# Nanobody mutations at a charged helix-and-loop site on methylglyoxal synthase

A surface that mixes lysines and aspartates with exposed leucine and methionine poses a chemical problem: a binder must cover nonpolar side chains while compensating nearby charges for the water they lose. The site considered here, on methylglyoxal synthase from Maridesulfovibrio salexigens, presented this mixture across helices and adjoining loops.

Target sequence: MSKVKNIAVVAHDNCKKELLDFVDCNHNILSRHNLVATGTTGGLVEKMIMERVEQKADEGYEFKPVNRMKSGPLGGDQQLGAMISEGKIDVLIFFWDPMQPQPHDVDVKALLRLAVLYNIPTASNRSTAEFLISSPFFEGEFQRKETDFSSYTQRKL

Starting nanobody sequence: QLQLVESGGGLVQAGGSMRLSCAASRNIDNYVLGWHRQAPGKQRELVAKIFGGIKIYADSVKGRFTISRDNTKNTVYLQMNSLKVEDTAVYYCAAERDYSGETYWGQGTQVTVSS

All structures and effects described were computed predictions and may not reflect real binding. Residues were numbered sequentially along each chain, not by an antibody scheme, and belong to the nanobody unless assigned to the target. Each mutant was built on, and compared with, the current lead, the best design up to that point.

## CDR1 position 32

The first mutation was V32E. The starting design had no reliably modelled binding mode, so no contacts could be assigned to V32. Variant V32E was predicted to enhance affinity and became the current lead. E32 formed a salt bridge with target K16, hydrogen-bonded to target T40 and lay against target L44. These directional polar bonds, unavailable to a valine side chain, probably helped to orient the nanobody.

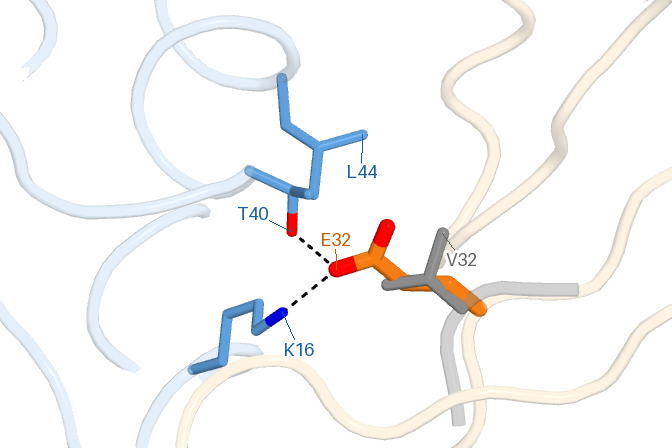
V32E beside target K16, T40 and L44, with the old side chain gray, the new one orange and target residues blue. Here and below, any dashes link polar atoms that lie close in one sampled model; a bond that most other predictions lack is treated as absent in the text.

## CDR2 position 54 and the base of CDR3

In L33M/I54V/R97N, the replaced L33 had no persistent partner, I54 had covered target L20, L44, K47 and M48, and R97 had rested against target D13. The prediction was a probably neutral change, and the mutations were not kept. M33 found no steady contact, V54 reached only target L44 and K47, and N97 still met target D13. Elsewhere, added packing by E32 and Y99 may have offset a lost salt bridge between D29 and target K17.

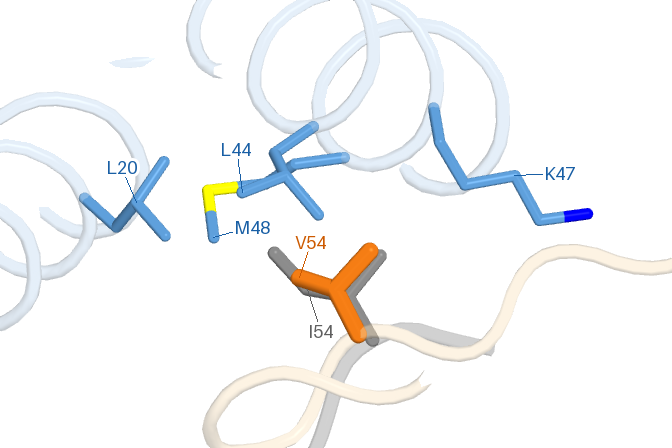
I54V with target L20, L44, K47 and M48.

I54V/R97L/D98E revisited two of those positions and replaced D98, which had contacted target G39 and T40 and made a backbone hydrogen bond with target D13. With these mutations in place, the target was predicted to be engaged slightly better, and all three were carried forward. V54 touched target L44, K47 and M48, while L97 stayed against target D13. E98 kept the backbone bond, hydrogen-bonded to target T40 and extended to target S71. Its longer reach may have helped, although its contribution was not isolated.

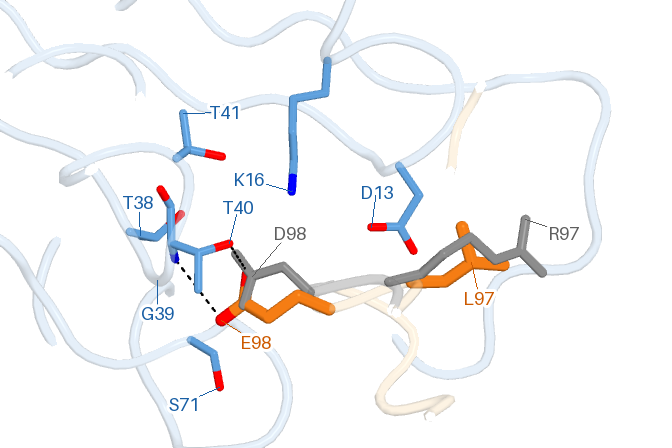
D98E and R97L with target D13, K16, G39, T40 and S71.

L97N replaced a leucine whose only partner was target D13. This variant was predicted to lower affinity sharply and was discarded. No dependable binding mode remained, which the single contact of L97 did not explain. Because asparagine had been tolerated alongside M33 and D98, its effect apparently depended on the surrounding sequence.

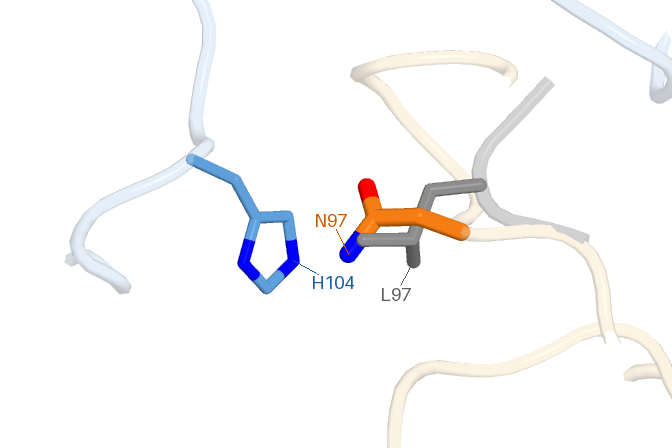
L97N with target H104, the previous binder superimposed on the new pose.

## CDR2 along the target helices and CDR3 at the loops

G52W/G53K/S100R replaced two CDR2 glycines lacking steady contacts and a serine that had bonded to target D13 through both backbone and side chain. The prediction indicated a probably better binder, which became the current lead. W52 spread across target K17, L20, D21 and M48. K53 formed a salt bridge with target D24, though near the like charge of target R52, and R100 kept only the backbone bond. Greater coverage of the helical surface plausibly contributed, but no single mutation could be credited.

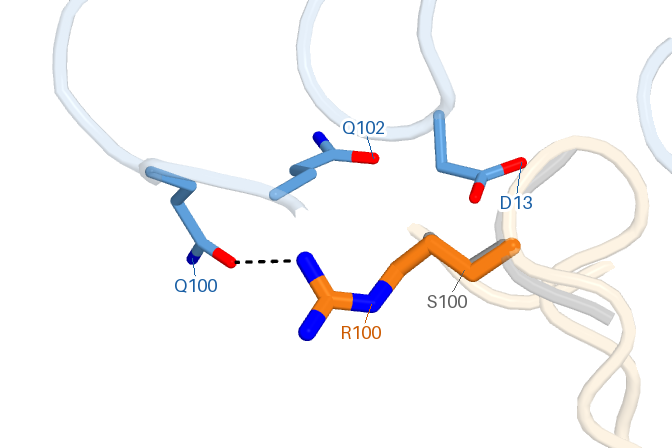
S100R with target D13, Q100 and Q102.

L33M/K55T/R100P altered the noncontacting L33, a lysine that grazed target K47, and the arginine whose backbone bonded to target D13. With these in place, modelled engagement was about as good as that of the current lead, which was retained. M33 again had no steady partner, T55 gained a backbone hydrogen bond with target K47, and P100, lacking an amide hydrogen, exchanged its bond for packing against target P103. E32 lost its salt bridge, and E98 shifted toward target T38 and G39. Gains and losses may have cancelled.

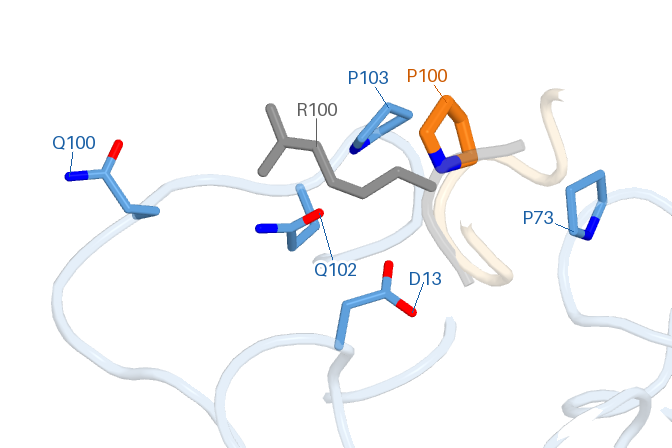
R100P with target D13, P73, Q100, Q102 and P103.

E32D/W52Y/K55T combined the same mutation at 55 with replacement of E32, the partner of target K16, T40 and L44, and W52, which covered target K17, L20, D21 and M48. The variant was predicted to preserve affinity and was not adopted. D32 kept both polar bonds but lost its packing, Y52 traded target M48 for a hydrogen bond to target D21, and T55 repeated its backbone bond. Conserving the acid and the aromatic ring seemed sufficient here.

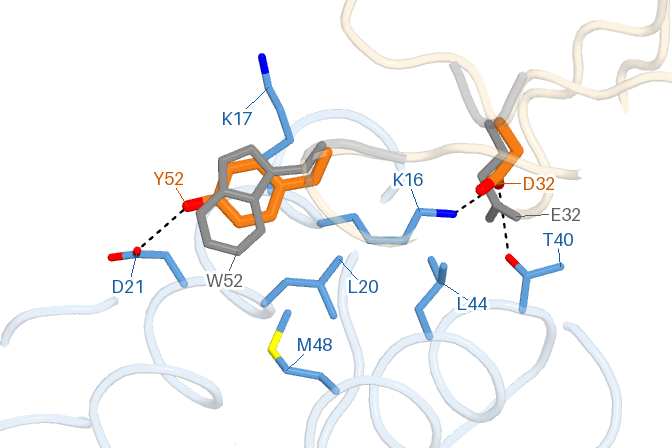
W52Y and E32D with target K16, K17, L20, D21, T40, L44 and M48.

W52D/E98D/R100E replaced the helix-covering tryptophan, the glutamate bonded to target T40 and S71, and the arginine at target D13. This mutant was computed to be probably a worse binder and was set aside. D52 touched only target K17, D98 no longer reached target S71, and E100 bonded to target Q102 but brought a like charge near target D13. K53 also lost its salt bridge. Any of these losses, or the repulsion, could have contributed.

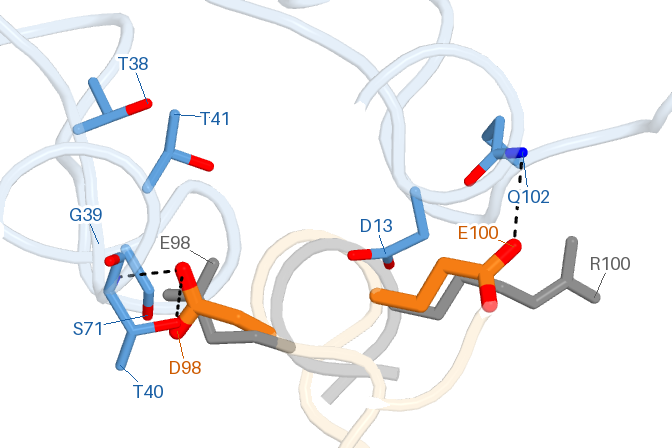
E98D and R100E with target D13, G39, T40, S71 and Q102.

W52D/K55T/R100E repeated two of those mutations, leaving E98 intact and changing the lysine that skimmed target K47. With this set in place, the target was expected to be engaged about as well as by the current lead, which stood. The reduced packing at 52, the repulsion at 100 and the loss of the K53 bridge all recurred. However, E98 gained a salt bridge with target K16, T55 bonded to target K47, and E100 bonded to target Q100. The comparison implicated E98D in the preceding decline, unless K55T was compensating here.

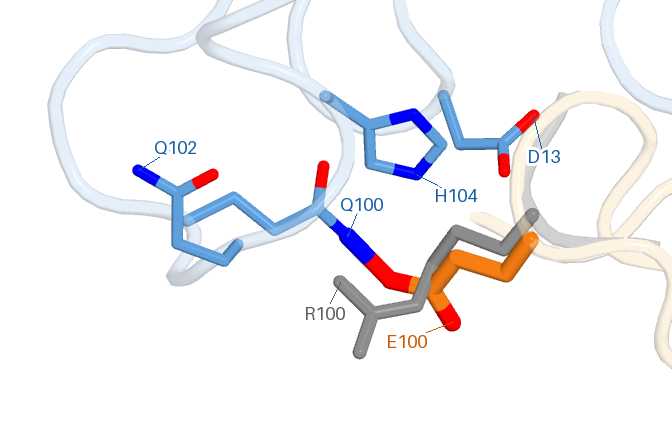
R100E with target D13, Q100, Q102 and H104.

K55T alone changed only the residue brushing target K47. The variant was predicted to preserve affinity and was not kept. T55 again made its backbone bond, while D29 gained a salt bridge and N30 and Y99 lost some packing. The threonine appeared to offer little net benefit, making E98 the likelier difference between the preceding two mutants.

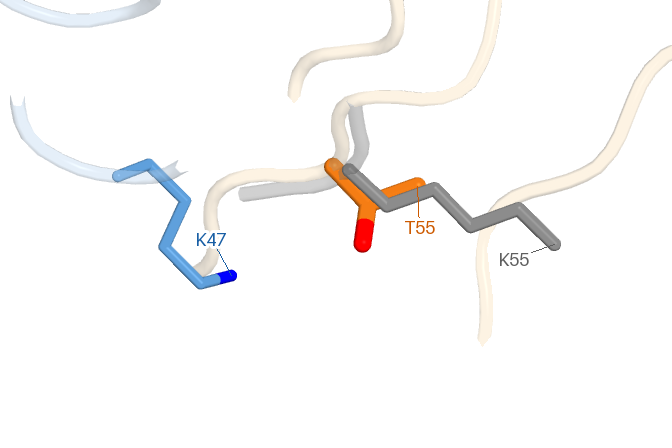
K55T with target K47.

W52G/K53R/E98D replaced the tryptophan on the helices, the lysine paired with target D24, and the glutamate reaching target S71. The prediction indicated a probably far worse binder, and the current lead was retained. G52 had no lasting contact and D98 again fell short of target S71, although R53 bridged to both target D24 and E51. Since aspartate at 52 had been tolerated in one combination, loss of the ring alone seemed an incomplete explanation; removing that side chain while shortening residue 98 may have compounded the cost.

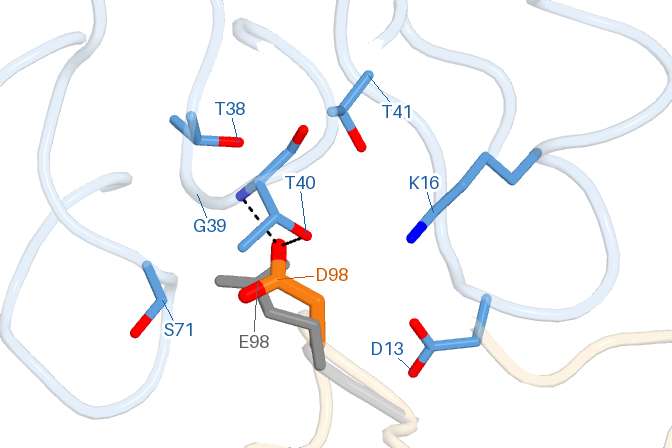
E98D with target D13, K16, G39, T40 and S71.

## CDR3 positions 98 and 99 and the CDR1 and CDR2 contacts

Y99H replaced a tyrosine that lay against target H12, G72 and H104 and hydrogen-bonded to target D77 and, by its backbone, target D13. With Y99H in place, predicted engagement roughly matched that of the current lead, which stayed unchanged. H99 retained only target H12 and the backbone bond. The lost contacts were perhaps dispensable, or offset by a salt bridge from D29 to target K17.

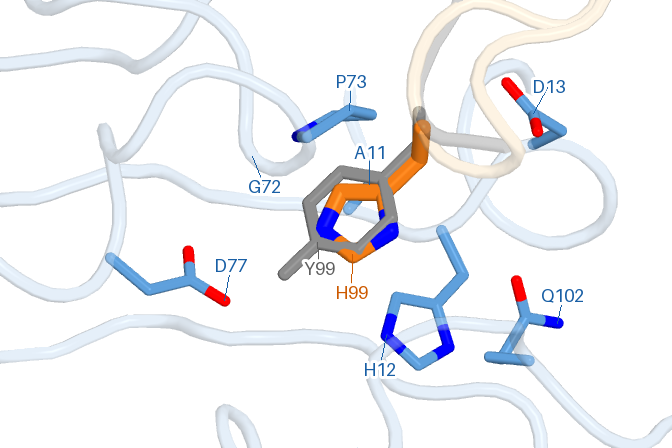
Y99H with target H12, D13, G72 and D77.

N30H/K55W/E98R altered an asparagine hydrogen-bonded to target N14, the lysine near target K47, and the glutamate at target T40 and S71. The variant was predicted to lower affinity greatly and was discarded. It could not be placed reliably, so no new contacts were assigned. A long cation among hydroxyl groups that had accommodated a carboxylate was a plausible cause, but the other mutations could not be excluded.

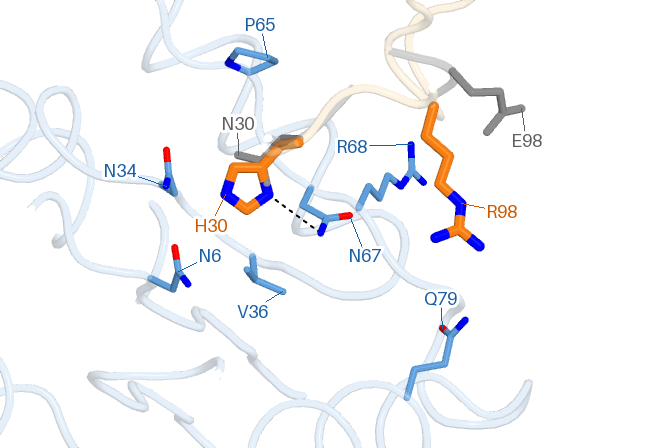
E98R and N30H with target N34, V36, N67, R68 and Q79, the previous binder superimposed on the new pose.

E32M/F51W/E98Y replaced both glutamates bonded to target T40, along with a phenylalanine seated among target K16, K17, L20 and L44. This mutant was computed to be probably a much worse binder and was not kept. Its binding mode was likewise unresolved. Loss of both carboxylates or crowding by the larger rings could have been responsible.

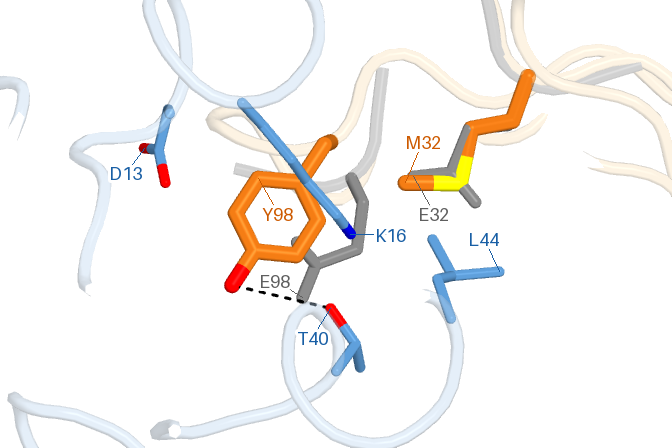
E98Y and E32M with target D13, K16, T40 and L44, the previous binder superimposed on the new pose.

## The assembled interface

The best design overall carried V32E/G52W/G53K/I54V/R97L/D98E/S100R. It was predicted to bind far better than the starting nanobody, and its interface was modelled with moderate confidence.

Final nanobody sequence: QLQLVESGGGLVQAGGSMRLSCAASRNIDNYELGWHRQAPGKQRELVAKIFWKVKIYADSVKGRFTISRDNTKNTVYLQMNSLKVEDTAVYYCAAELEYRGETYWGQGTQVTVSS

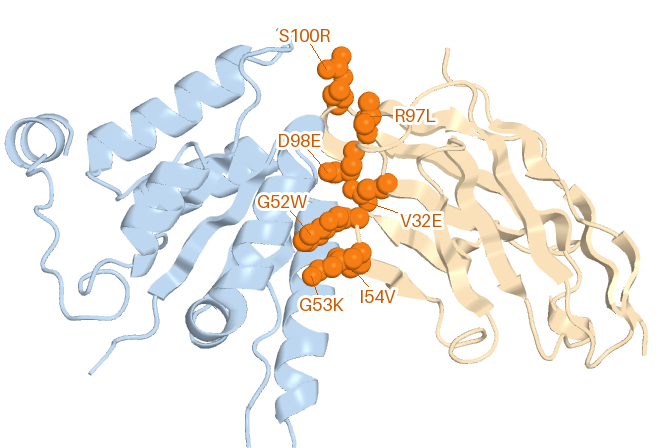
The final complex, with the target pale blue, the binder pale orange and side chains differing from the start shown as orange spheres.

The predictions favored two acidic anchors around target T40. At position 32, which paired with target K16, glutamate gave the only gain traceable to one mutation, and aspartate was tolerated in combination. At 98, glutamate appeared preferable to aspartate, probably for its reach. On the helices, the favored design used aromatic residues at 51 and 52, a cation at 53 facing target D24, and an aliphatic residue at 54, although the ring at 52 and the bridge from 53 were not always required. The CDR3 backbone bonded to target D13, while positions 99 and 100 accepted other side chains and 55 accepted threonine.

The predictions disfavored asparagine at 97 beside E98, combinations that shortened residue 98 while removing the ring at 52, and combinations that replaced one or both acidic anchors with neutral or positive residues while adding bulk nearby.